# A nanobody against a Halieaceae formate dehydrogenase

The target, formate dehydrogenase from Halieaceae (possibly one domain of it): MTTAGQTAHLVKMANQIALNFGERRDSKLAAQRTVQHLEKFWTPAMREQLSAYATSDGEALSPDLVQALAETPNTLR

The starting binder, a 125-residue nanobody: QVQLVESGGGSVQAGGSLRLSCAASGQTLRNYDLGWFRQAPGKEREGVAALITRSGFAYYADSVKGRFTVSLDNAKNTVYLQMNSLKPEDTALYYCAALDTRKVGTSGSDDNLYWGQGTQVTVSA

In silico complex, binder last:
């Protein structure tokens, strides 16, 4: 899997997770729950790759998820 | 607090199947996001499957996609991991984990994540 292909897969998955936390009802809460979920369930490498995408392009991610990733102090560590 | 007990591990030959169980007590699992993790000796623990119980959405690590299936039986308060087409590299201690969804907003805390004791899976060539 190429790096671009893996990033696209992670982005799609993060958006799906946010939808399943009720993004249409409360997008900010869903984003917070998504980041908590990734913190506990994803590897540091996966989280770092998603955060790098969110910081650079970010357009395919939910806007509130982009913001929540930027606000989480342990996302890149 | 929720208590988790895994069972169903054992030894099988490559190509075989096992079903792991994680029985919960103390709390109903519908308030938790669920995961299966594994750790082989000398390696870091890795997530293999996750289930968002409220919606029923499940997702998997690429290394097990198509071979492993996570499911929840609410009546038995038990989460399962069906493992098919097992390979020697699946050999590990398997843990279930539950993340309390009612504690959203407590960043960096481990107080909302609960683990079982683990069950050993050994796959011989």
């Amino acid at each position: 899997m190429t790096t671009a292909g893996q990033t696209a897969h992670l982005v799609k998955m993060a958006n799906q997770i946010a939808l399943n936390f009720g993004e249409r009802r409360d997008s900010k809460l869903a984003a917070q729950r998504t980041v908590q979920h990734l913190e506990k369930f994803w590897t540091p490498a996966m989280r770092e790759q998603l955060s790098a995408y969110a910081t650079s392009d970010g357009e395919a991610l939910s806007p509130d998820l982009v913001q929540a990733l930027a606000e989480t102090p342990n996302t890149l560590r | 607090q929720v208590q988790l007990v895994e069972s169903g591990g054992g030894s099988v030959q490559a190509g075989g199947s096992l079903r792991l169980s994680c029985a919960a007590s103390g709390q109903t699992l519908r308030n938790y996001d669920l995961g299966w993790f594994r750790q082989a000796p000398g390696k870091e623990r890795e997530g293999v499957a996750a289930l968002i119980t409220r919606s029923g959405f499940a997702y998997y690590a690429d290394s097990v996609k198509g071979r492993f299936t996570v499911s929840l039986d609410n009546a038995k308060n038990t989460v399962y991991l069906q493992m098919n087409s097992l390979k020697p590299e699946d050999t590990a201690l398997y843990y279930c984990a539950a993340l309390d969804t009612r504690k959203v907003g407590t960043s960096g805390s481990d107080d909302n994540l609960y683990w079982g004791q683990g069950t050993q899976v050994t796959v011989s060539a």

The site is largely helical. The binder's CDR2 lies against the target's M13, Q16, I17, N20, F21 and H37, and reaches W42 in a loop. CDR3 runs along the target's L29, Q32, R33, Q36, K40 and F41. Numbering is sequential along each chain, with no antibody scheme.

Every structure and binding effect described here is predicted by computation, not measured. Each round makes substitutions in the parent, the best binder so far, and is compared with it.

## The contacts around target K40 and F41

What do L34→F in CDR1 and N112→R in CDR3 do together? They are predicted to strengthen binding, and both are carried forward. Position 34 only grazes the target's F41 with either side chain. Position 112 trades a hydrogen bond to the target's Q36 for a faint contact with K40, while the binder's D111 gains a salt bridge and a backbone hydrogen bond to that lysine. This round cannot divide the credit between the substitutions.

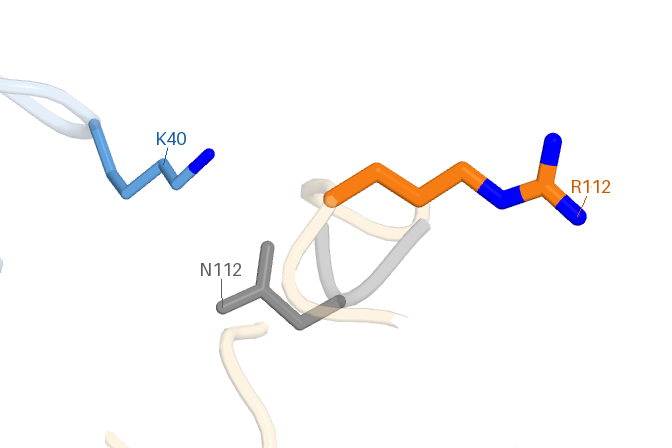
N112→R near target K40, with the old binder laid onto the new pose, the old side chain gray, the new one orange and target residues blue. The close-ups each come from a single predicted structure, whose polar contacts are dashed; the description keeps to bonds found in a majority of the models.

How does D111→Y in CDR3 fare? It is predicted to be advantageous and joins the parent. The salt bridge to the target's K40 disappears, but the packing and backbone hydrogen bond remain. Elsewhere, the backbones of binder Y60 and D62 gain hydrogen bonds to the target's H9. The charge pair is evidently dispensable, perhaps because an aromatic ring suits the hydrocarbon stretch of a lysine side chain.

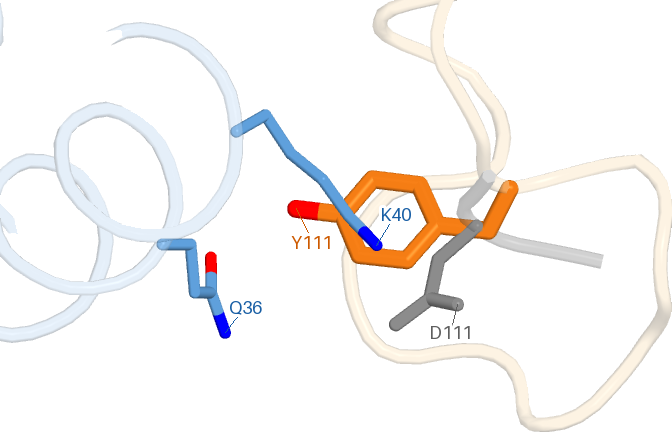
D111→Y beside target Q36 and K40.

What about D33→Y in CDR1? It is predicted to be highly damaging and is dropped. The aspartate packs against the target's F41, whereas the tyrosine variant has no reliable placement on the target. An aromatic partner for F41 sounds attractive, but there may be no room for one here.

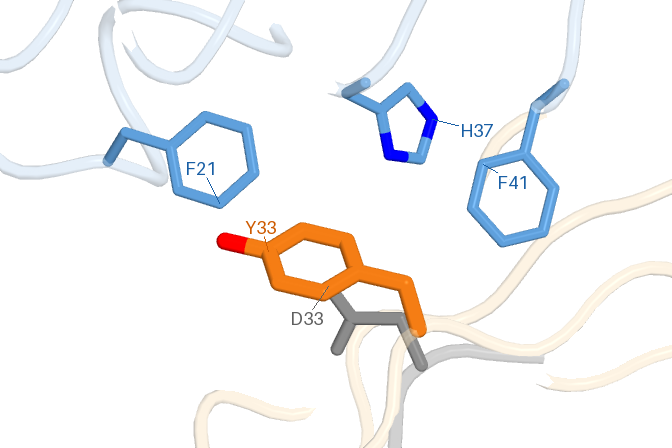
D33→Y laid onto the parent's pose, near target F21, H37 and F41.

## CDR2 and its neighbours on the helical face

What follows from Y59→I in CDR2? Binding is predicted to weaken sharply, so Y59 stays. The tyrosine packs against the target's M13, I17 and H37 and hydrogen-bonds to H37 and W42. With isoleucine, which has neither the ring nor the hydroxyl, the complex cannot be modelled with confidence.

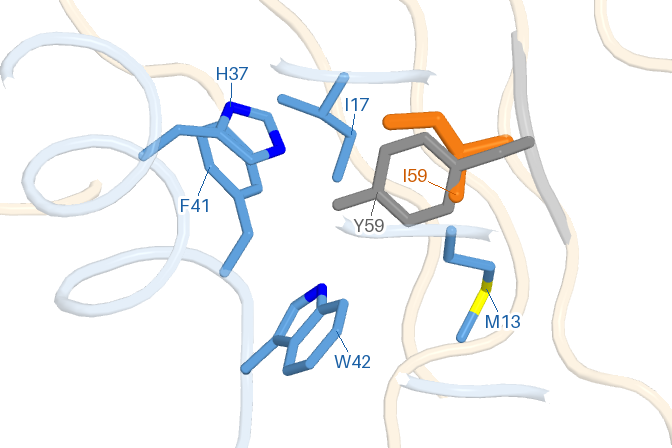
Y59→I laid onto the parent's pose, among target M13, I17, H37, F41 and W42.

How does I52→V in CDR2 compare? It is far inferior by the score and is discarded. Isoleucine packs against the target's I17 and F21, while valine merely brushes F21 and H37. The binder's S55 also loses its packing on target N20. Being one carbon shorter probably leaves this hydrophobic patch underfilled.

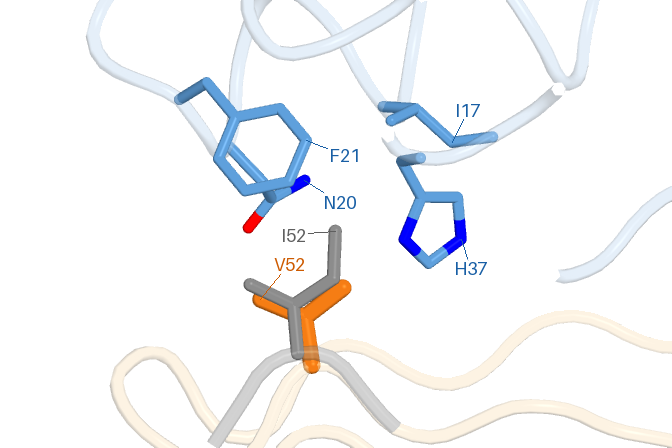
I52→V among target I17, N20, F21 and H37.

What happens with F57→V in CDR2? The substitution is predicted to impair binding severely, and the parent stands. Phenylalanine lies across the target's Q16, I17 and N20, but the valine variant finds no dependable binding position. A broad ring can cover neighbouring helical turns that a short, branched side chain probably cannot span.

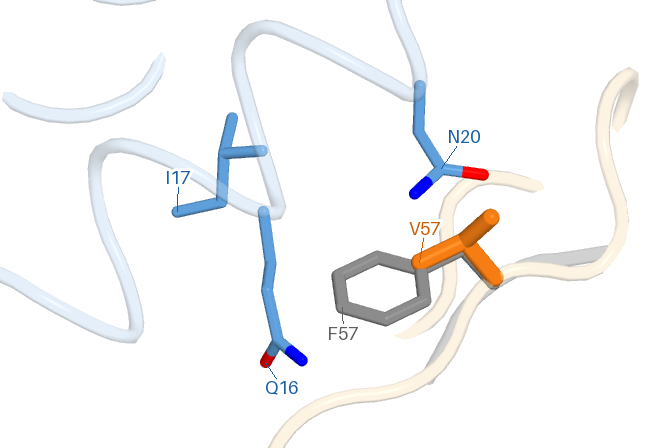
F57→V laid onto the parent's pose, beside target Q16, I17 and N20.

And A50→K in CDR2 with G105→H in CDR3? The pair is predicted to be very harmful, and neither is kept. In the parent, A50 lightly touches the target's H37 and G105 lightly touches Q36. The variant has no trustworthy pose. Both substitutions add bulk where there was almost none, so either could crowd the interface.

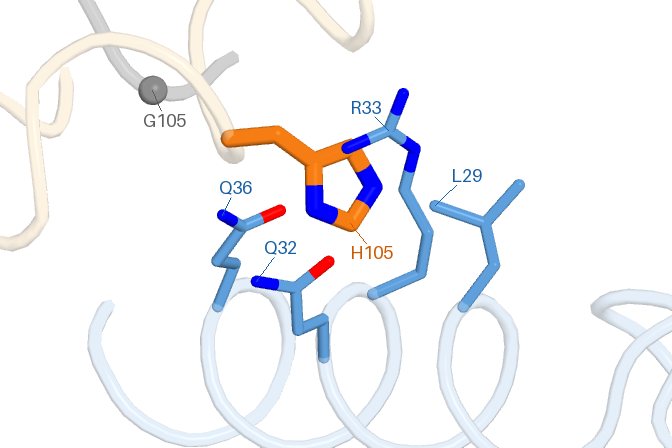
G105→H laid onto the parent's pose, near target L29, Q32, R33 and Q36.

What is the effect of Y59→F with R112→K? Together they are predicted to weaken binding greatly and are set aside. No convincing complex emerges. Phenylalanine lacks the hydroxyl that tyrosine offers the target's H37 and W42, while lysine keeps the charge of an arginine that only skims target K40. The hydroxyl is the likelier culprit, but it is not tested alone.

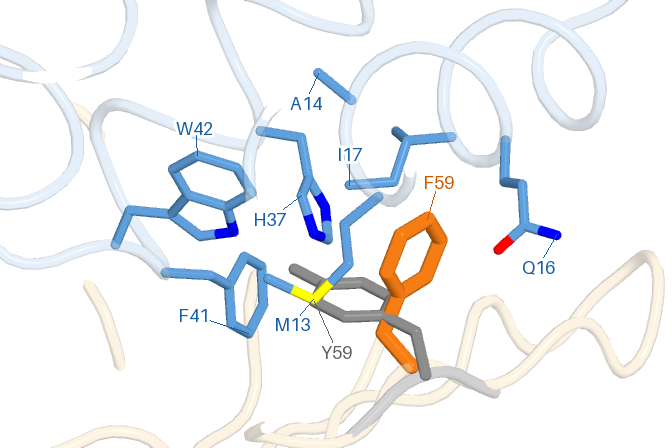
Y59→F laid onto the parent's pose, with target M13, I17, H37 and W42 among its neighbours.

## The far end of CDR3, and CDR1

What if R112→N restores the starting residue? The reversal is predicted to be harmful, so arginine remains. Asparagine only brushes the target's Q36 and K40, without recovering its original hydrogen bond. This suggests that R112 contributes to the gain in round 1, although its faint contact with K40 does not explain how.

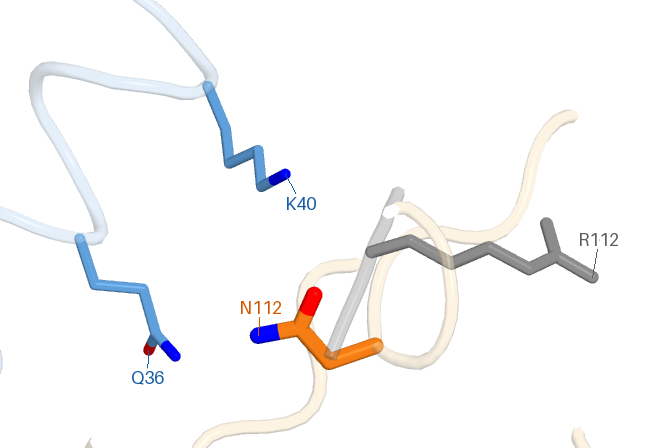
R112→N near target Q36 and K40, with the old binder laid onto the new pose.

Where does L113→R in CDR3 lead? It is predicted to be strongly damaging and is not retained. Leucine packs against the target's K40 and F41. Arginine still packs on K40 and adds a hydrogen bond to its backbone, but loses F41. The new bond seems a poor exchange for hydrophobic packing, especially as it brings a positive charge next to a lysine.

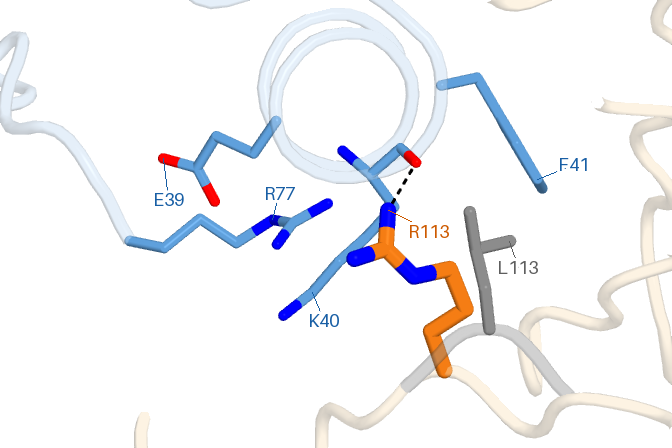
L113→R with target E39, K40, F41 and R77.

How does the binder respond to D33→M? Its predicted binding is badly impaired, and D33 stays. The aspartate's contact with target F41 gives way to a complex with no settled arrangement. Flexible methionine fails as rigid tyrosine does, suggesting a need for small size, negative charge or both.

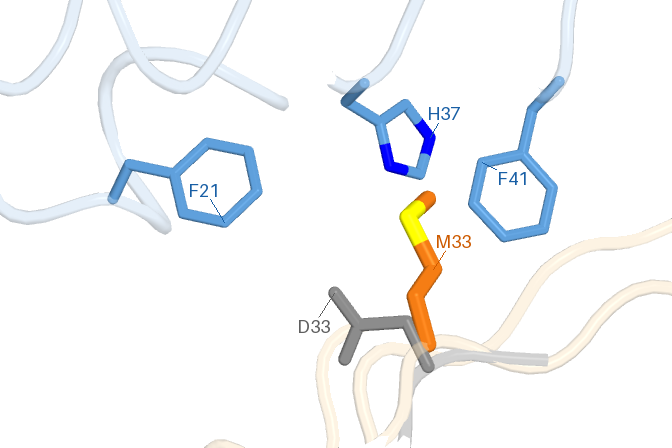
D33→M laid onto the parent's pose, near target F21, H37 and F41.

## Across CDR2 and CDR3

What comes of Y59→M with Y111→L? The variant is far inferior by the score and goes no further. It cannot be placed reliably on the target. Methionine cannot reproduce Y59's hydrogen bonds to target H37 and W42, and leucine removes the ring beside target K40. The result fits the other Y59 replacements but says little about L111 alone.

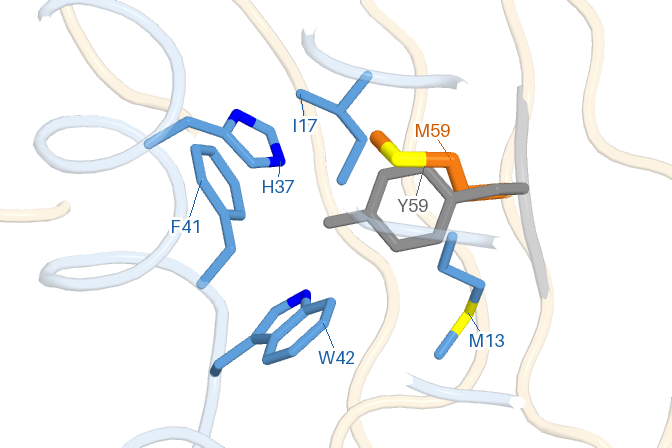
Y59→M laid onto the parent's pose, among target M13, I17, H37, F41 and W42.

What does A50→L do on its own? It is predicted to be severely damaging, so alanine is retained. Alanine just reaches the target's H37, and with leucine the pose becomes uncertain. This agrees with the lysine variant and suggests that a light contact here reflects a tight space, with little room to fill.

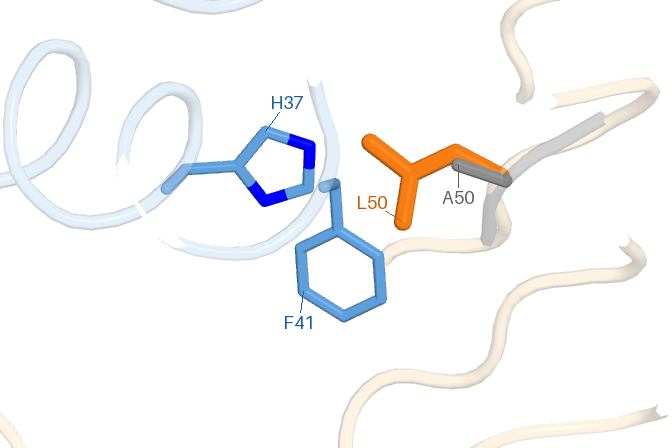
A50→L laid onto the parent's pose, beside target H37 and F41.

How do F57→N and V104→H fare together? They are predicted to weaken binding drastically, leaving the parent unchanged. F57 packs on the target's Q16, I17 and N20, and V104 in CDR3 packs on R33 and Q36. Making both more polar yields no credible pose. Hydrophobic side chains may suit even these mostly polar neighbours, though the individual effects cannot be separated.

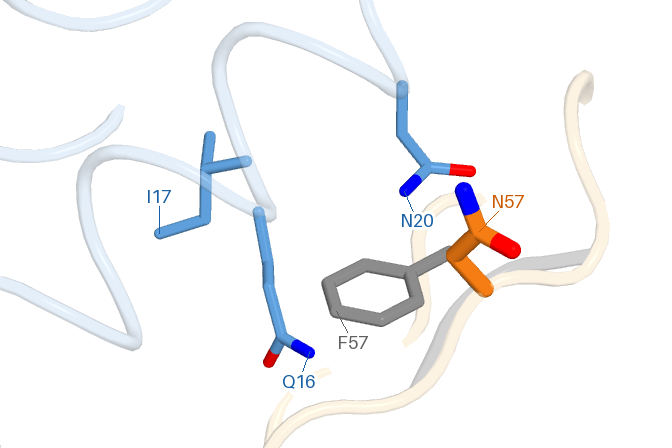
F57→N laid onto the parent's pose, beside target Q16, I17 and N20.

What about Y111→W? It is predicted to be very harmful, and tyrosine stays. The backbone hydrogen bond to the target's K40 survives, but the side chain packs on Q36 in place of K40. The binder's F57 also loses its packing on target I17. The larger ring may shift how the whole nanobody sits.

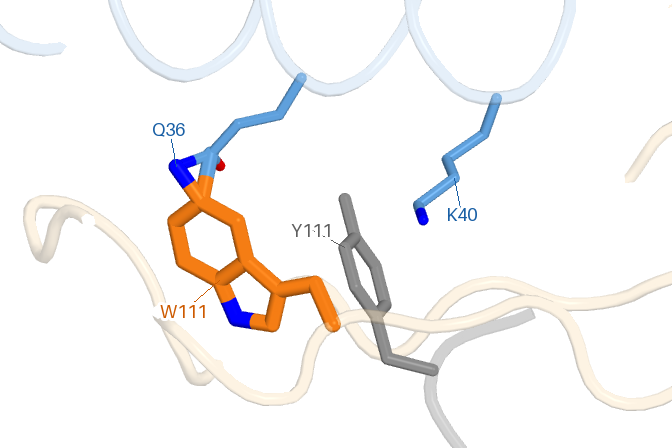
Y111→W beside target Q36 and K40.

What results from I52→W? Binding is predicted to be greatly impaired, and the substitution is rejected. Where isoleucine packs on the target's I17 and F21, tryptophan leaves no well-defined complex. With both a smaller and a larger hydrophobic residue failing, this position appears to need a close fit.

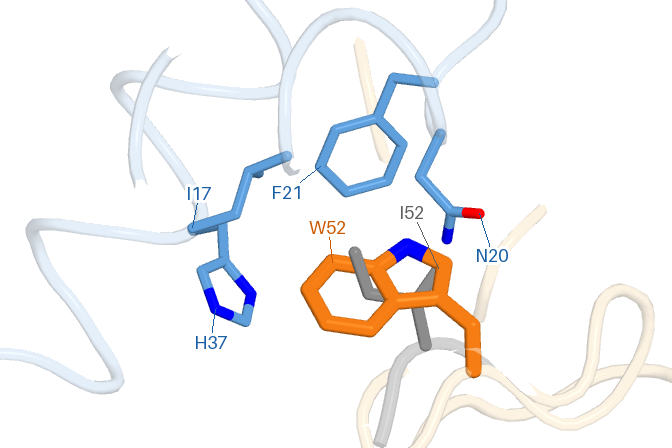
I52→W laid onto the parent's pose, among target I17, N20, F21 and H37.

How does T101→N in CDR3 turn out? It is predicted to be helpful and becomes part of the parent. Neither residue makes a persistent target contact. Elsewhere, binder V104 gains packing on target L29 and Q32, and binder D62 gains a side-chain hydrogen bond to target H9. The backbone bonds to H9 are lost, as is binder D33's packing on target F41. Direct contacts do not explain the gain, which may come from a change in loop shape.

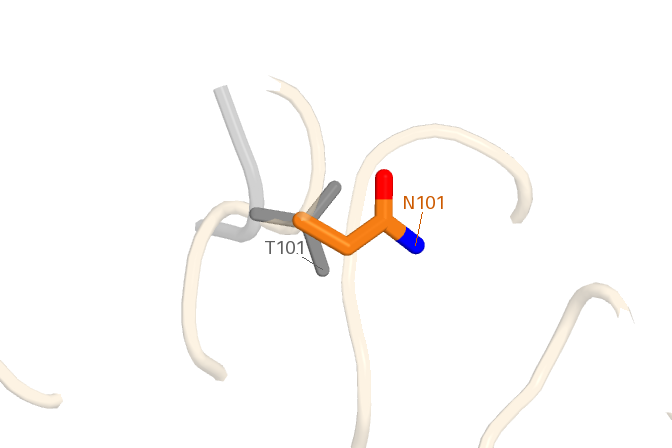
T101→N, with no target residue close enough to be drawn.

## What the target asks of a binder

The best design carries L34→F, T101→N, D111→Y and N112→R. It is far superior to the start by the score, and its interface is predicted with confidence.

Its sequence: QVQLVESGGGSVQAGGSLRLSCAASGQTLRNYDFGWFRQAPGKEREGVAALITRSGFAYYADSVKGRFTVSLDNAKNTVYLQMNSLKPEDTALYYCAALDNRKVGTSGSDYRLYWGQGTQVTVSA

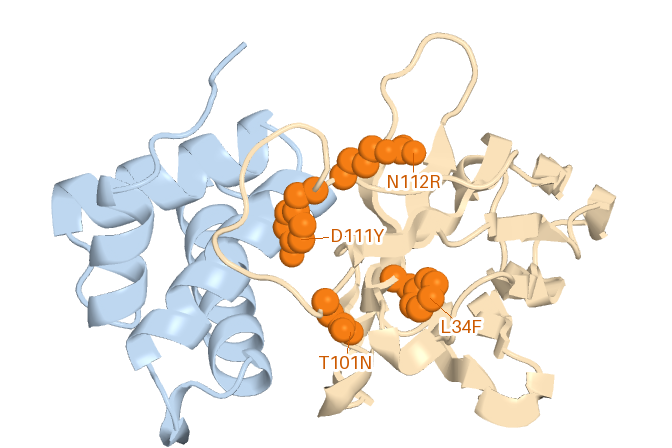
The whole final complex, with the target pale blue, the binder pale orange and side chains that differ from the start as orange spheres.

The predictions favor keeping the binder's CDR2 core intact. That means a snug isoleucine at 52 against target I17 and F21, and a phenylalanine at 57 across target Q16, I17 and N20. At 59 they favor tyrosine, which combines packing with hydrogen bonds to target H37 and W42.

Around target K40 and F41, they favor hydrophobic packing from binder L113, accompanied by L99 and framework F37, which are not varied. Tyrosine suits position 111 better than aspartate or tryptophan. Binder R112 and N101 are preferred despite little or no direct contact, while the value of F34 alone is unknown.

The changes to avoid, by these predictions, are enlarging binder D33 or A50, resizing I52, removing the rings of F57 or Y59, and exchanging L113's hydrophobic contact for a positive charge.